Shaping a nanobody against a Salarchaeum heavy metal transporter

A tyrosine stands out from a helix of the target, a heavy metal transporter from Salarchaeum, offering a broad ring to pack against. A second helix contributes acidic side chains to the site. All structures and effects here are predictions, and no binding measurements are involved.

The target, possibly one domain of the protein: MPTTLSVSDLTCDGCEEIVHDALADVSGVESVDISREENEAVVEGDADHDRLLRAVDYAGYEGDIQE

The starting nanobody: QVQLVESGGGLVQAGGSLRLSCAASGFTDPITIMAWYRQAPGKEREWVAAILVRSGATRYADSVKGRFTISRDNAKNTVYLQMNSLKPEDTAVYYCNVIAIDSAGDFEQYWGQGTQVTVSA

Predicted complex (target, then binder):
Amino acid sequence: MPTTLSVSDLTCDGCEEIVHDALADVSGVESVDISREENEAVVEGDADHDRLLRAVDYAGYEGDIQE
Amino acid sequence: QVQLVESGGGLVQAGGSLRLSCAASGFTDPITIMAWYRQAPGKEREWVAAILVRSGATRYADSVKGRFTISRDNAKNTVYLQMNSLKPEDTAVYYCNVIAIDSAGDFEQYWGQGTQVTVSA
Repeated sequence: MPTTLSVSDLTCDGCEEIVHDALADVSGVESVDISREENEAVVEGDADHDRLLRAVDYAGYEGDIQE
Repeated sequence: QVQLVESGGGLVQAGGSLRLSCAASGFTDPITIMAWYRQAPGKEREWVAAILVRSGATRYADSVKGRFTISRDNAKNTVYLQMNSLKPEDTAVYYCNVIAIDSAGDFEQYWGQGTQVTVSA
């Protein structure tokens, strides 16, 4: 099952790339799909949820796990 | 030993420019994110800008977009913040923030000591 994160403030050019790259660096992440319209990132892989949230936070966003 | 050395702060008139630098040394784990934060008197520290080391992608707070530019020297672990069209509300202590990732996948966060930027009307 993929993990879906809500990510605040995905309103800028380049925000998708930043969130994408931050999440992609987390151990266990296989792929990341960003939706600016939904303020969501869909993460495939077996990554620790706390690490996903920290990655988003360090990139300057607020994140929360959906589901 | 990890060190973050900030420089470039100072006093400038509104409309002026400053360039901040943060030199990172002593890291044994790969750096993944370099960022700038600021803290004005009586306010909480706020995020200003970030650059992802691998891709070079950059992000800015809305309050500084179009005026500030973050960049990194690929040959060194040095991040810059070019601040143009400065306003009195940009007055703050600016902090360098560096995120590294260890072999276990845990993030390590480091902060500089801060450099004062004062913008007079």

Both chains are numbered sequentially, without antibody numbering. Each candidate mutates the reference, the best nanobody so far.

We begin with I to H at position 33 in CDR1 and R to E at 54 in CDR2. I33 packs against target Y58 and A59, while binder R54 forms a salt bridge with target D25. Predicted binding is weaker, and no reliable pose emerges. Charge repulsion or a poorly suited polar ring could be responsible.

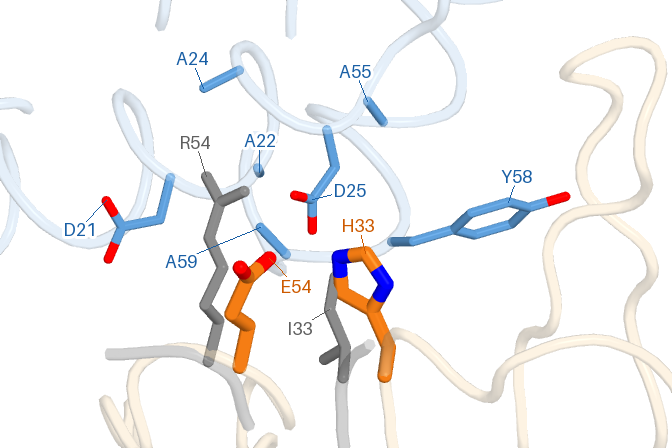
Mutations at 33 and 54 near target D25, Y58 and A59, with old side chains gray, new ones orange and target residues blue. Only one of the repeated predictions is pictured each time, with dashes for its possible hydrogen bonds; a bond that most other predictions lack is treated as absent in the text.

Next come A to R at position 57 and R to T at 59, both in CDR2. The alanine touches target E17; the arginine contacts target C15, I18, G60 and Y61. This pair is expected to help and becomes the reference. R57 forms salt bridges with target E17 and D21, while T59 keeps the I18 contact and Y61 hydrogen bond. The positive charge seems better placed beside the acids.

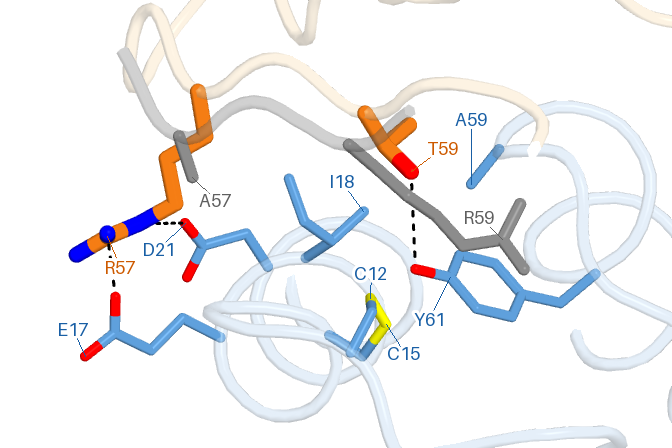
Mutations at 57 and 59 with target E17, I18, D21 and Y61.

Now take I to L at position 33, R to K at 57 and T to S at 58. These residues respectively touch target Y58, pair with E17 and D21, and graze I18. Predicted binding is about the same, so the reference stays. Lysine keeps both salt bridges and leucine still meets target Y58, consistent with conserved chemistry.

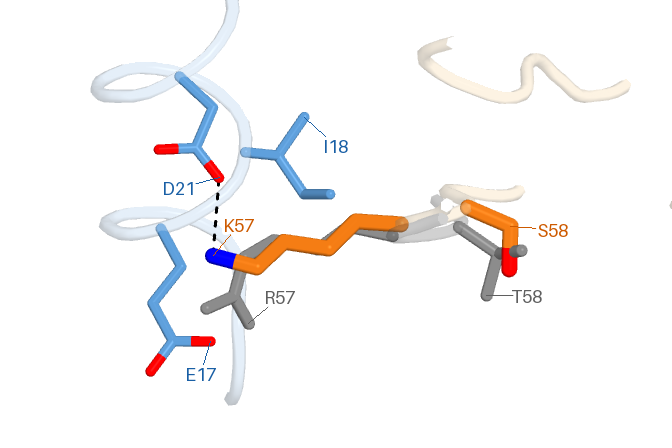
Mutations at 57 and 58 with target E17, I18 and D21.

In CDR3, F to I at position 107 replaces a ring lying against target R51, R54, A55 and Y58. The predicted effect is strongly negative, leaving no dependable pose. A shorter, branched side chain probably cannot cover the same surface.

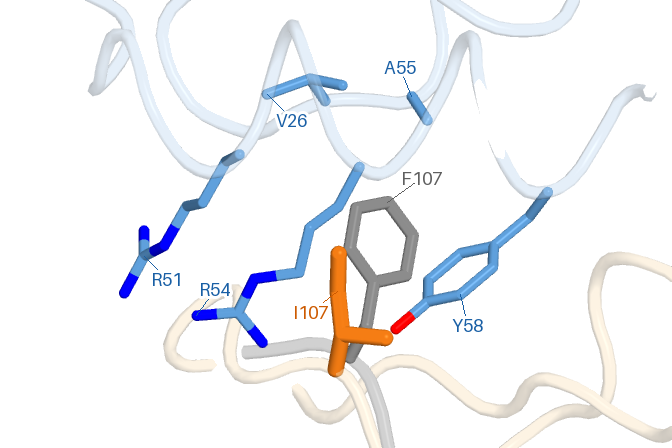
Isoleucine 107 overlaid on the reference pose near target A55 and Y58.

Consider L to I at position 52 with G to V at 105. L52 rests on target I18 and D21, and the G105 backbone hydrogen-bonds to target R51. Together they are predicted to impair binding greatly. The pose is uncertain, but branching near the backbone could disturb either loop.

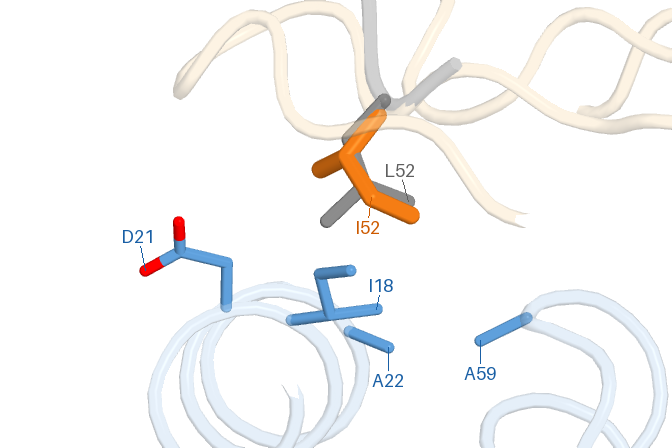
Isoleucine 52 with target I18, D21 and A22.

Another candidate combines T to V at position 32, G to Y at 105 and D to G at 106. T32 hydrogen-bonds to target D25; the other two hold target R51 through a backbone bond and a salt bridge. Predicted binding is much weaker, without a credible pose. Two polar side chains disappear and a glycine gains bulk, so several causes are possible.

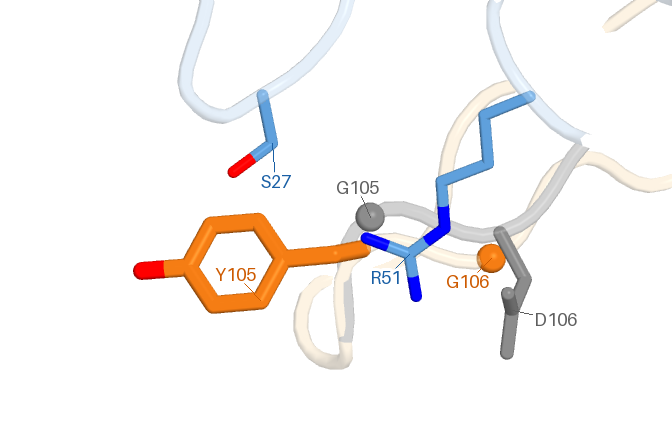
Mutations at 105 and 106 overlaid on the reference pose near target R51.

We turn to V to T at position 53, R to A at 57 and I to V at 99. V53 has no stable contact, R57 pairs with the target's acids, and I99 in CDR3 touches target Y58. The combination is expected to hurt. No pose is trustworthy, though losing R57's salt bridges is a plausible cause.

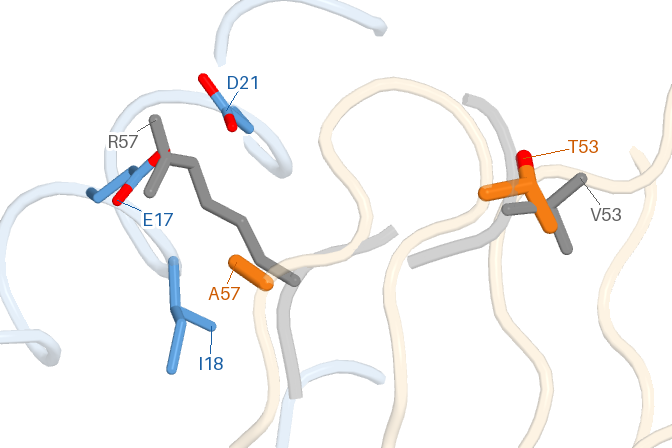
Mutations at 53 and 57 with target E17, I18 and D21.

The next mutations are T to R at position 32, I to K at 101 and A to D at 104. T32 hydrogen-bonds to target D25, I101 skims it, and A104's backbone bonds to target R51. They are predicted to boost binding, and all are carried forward. R32 makes a salt bridge with D25, K101 bonds to that residue's backbone, and D104 retains the R51 bond. Better charge matching is the likely shared benefit.

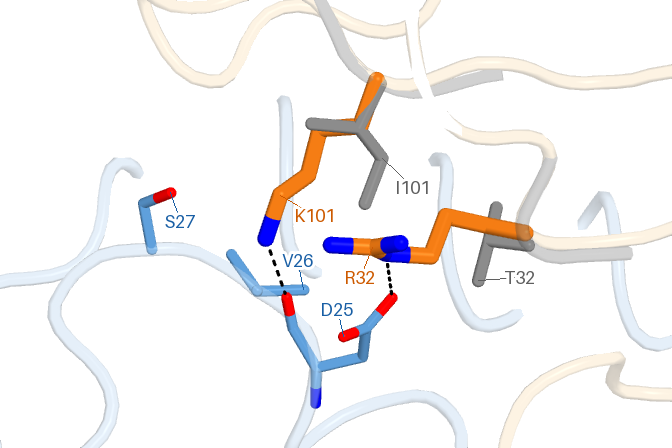
Mutations at 32 and 101 with target D25, V26 and S27.

R to A at position 57 now accompanies I to A at 99, at the contacts with the target's acidic helix and Y58. This is predicted to diminish binding sharply, and the pose is unresolved. Both truncations presumably leave gaps, and one also removes a charge.

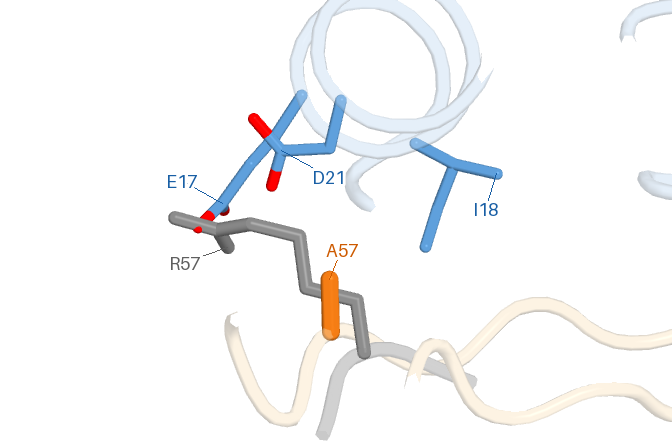
Alanine 57 with target E17, I18 and D21.

Try R to Y at position 57 with F to Y at 107. The arginine pairs with target E17 and D21; the phenylalanine lies along the helix bearing target Y58. The predicted effect is heavily negative. With no convincing pose, either the lost charge or the added hydroxyl at 107 might be responsible.

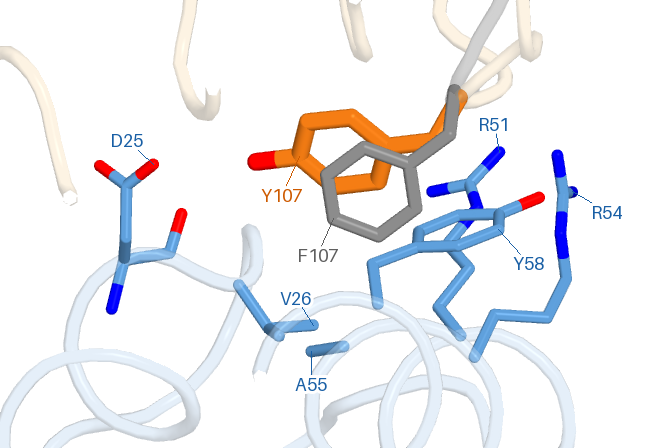
Tyrosine 107 overlaid on the reference pose near target D25 and Y58.

F to Y at position 107 then appears alone, altering the same ring against target R51, R54, A55 and Y58. Predicted binding is stronger, making this the reference. Y107 packs against target V26, A55 and Y58 and hydrogen-bonds to D25, probably through its hydroxyl. The previous loss therefore points to tyrosine at 57.

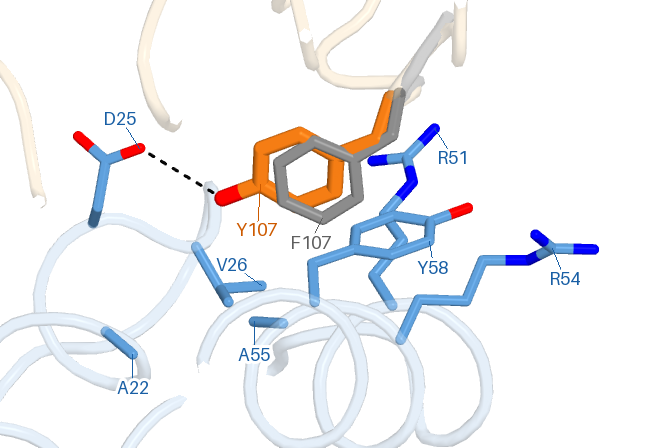
Tyrosine 107 with target D25, V26, A55 and Y58.

Next, R to K at position 57 joins D to G at 104. R57 now pairs with target D21, and D104's backbone bonds to target R51. These are expected to hurt considerably, and no clear pose results. Since lysine was tolerated earlier, added loop flexibility from glycine is a suspect, although the background has also changed.

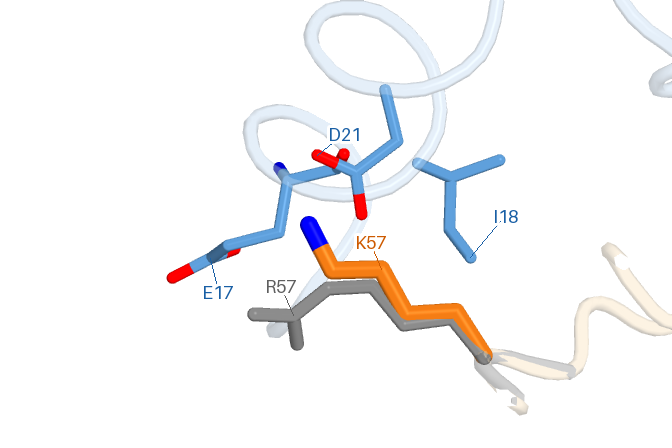
Lysine 57 overlaid on the reference pose near target E17 and D21.

Now come L to I at position 52, R to N at 54 and G to R at 105, whose original residues meet target I18 and D21, D25, and R51 respectively. Far weaker binding is predicted, with the pose in doubt. Possible causes include poorer packing, a lost salt bridge and repulsion from target R51.

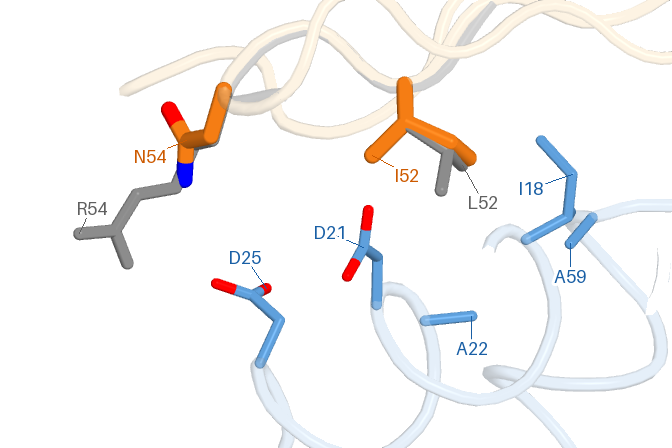
Mutations at 52 and 54 overlaid on the reference pose near target I18 and D25.

R to Y at position 57 returns with K to F at 101. R57 pairs with target D21, while K101 hydrogen-bonds to target S27 and the D25 backbone. The pair is predicted to impair binding severely, yielding no reliable pose. Aromatic rings probably substitute poorly for positive charges on this acidic surface.

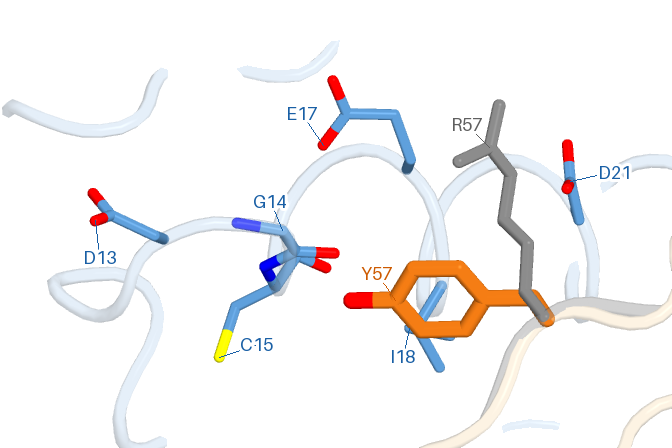
Tyrosine 57 overlaid on the reference pose near target E17 and D21.

R to L at position 54 changes only the binder arginine paired with target D25. A large negative effect is predicted, and the pose becomes uncertain. This isolated mutation suggests that the salt bridge matters, consistent with the earlier glutamate and asparagine candidates.

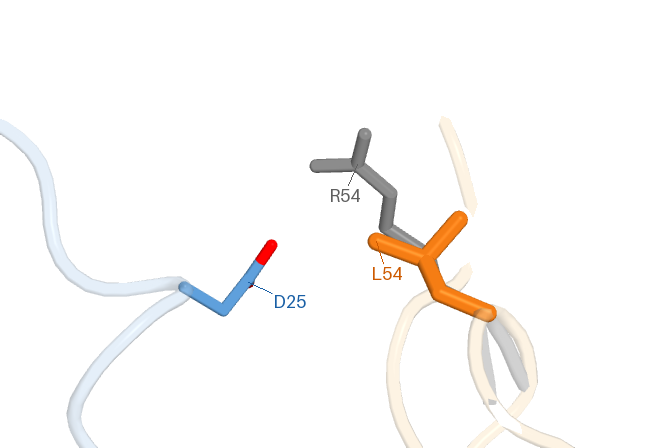
Leucine 54 overlaid on the reference pose near target D25.

Take I to V at position 99 with D to T at 102. I99 touches target Y58, whereas D102 has no lasting contact. The mutations are predicted to improve binding and are kept. V99 still touches Y58, T102 remains without a stable partner, and Y107 gains a hydrogen bond to the target's D25 backbone. The contacts do not show which mutation contributes.

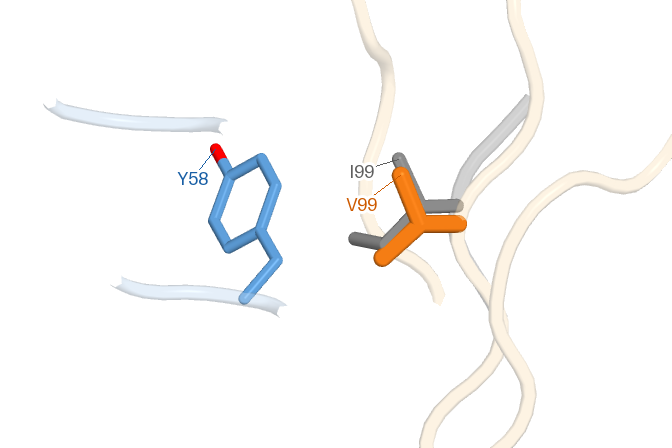
Valine 99 with target Y58.

This candidate is the best overall, with much stronger predicted binding than the start and a moderately confident interface: QVQLVESGGGLVQAGGSLRLSCAASGFTDPIRIMAWYRQAPGKEREWVAAILVRSGRTTYADSVKGRFTISRDNAKNTVYLQMNSLKPEDTAVYYCNVVAKTSDGDYEQYWGQGTQVTVSA

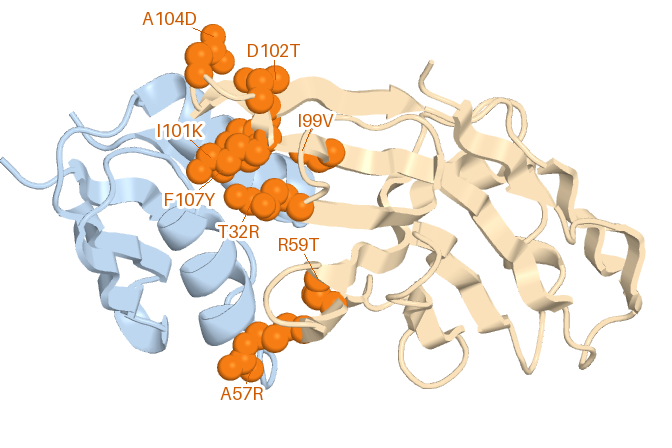
The final complex, with the target pale blue, the binder pale orange and side chains differing from the start as orange spheres.

The predictions favor positive charges along the target's acidic helix: binder R32 and R54 at D25, K101 at its backbone, and arginine or possibly lysine at 57 near E17 and D21. Around target Y58 they favor aliphatic side chains at binder 33 and 99 and an aromatic ring at 107, preferably tyrosine, which also reaches D25. Binder L52 and T59 cover target I18, while D106 and the backbone at 104 and 105 hold target R51.

They disfavor removing the positive charge at binder 54 or 57, or the ring at 107. Isoleucine at 52, glycine at 104 and larger residues at 105 also warrant caution, although each appears only alongside other mutations.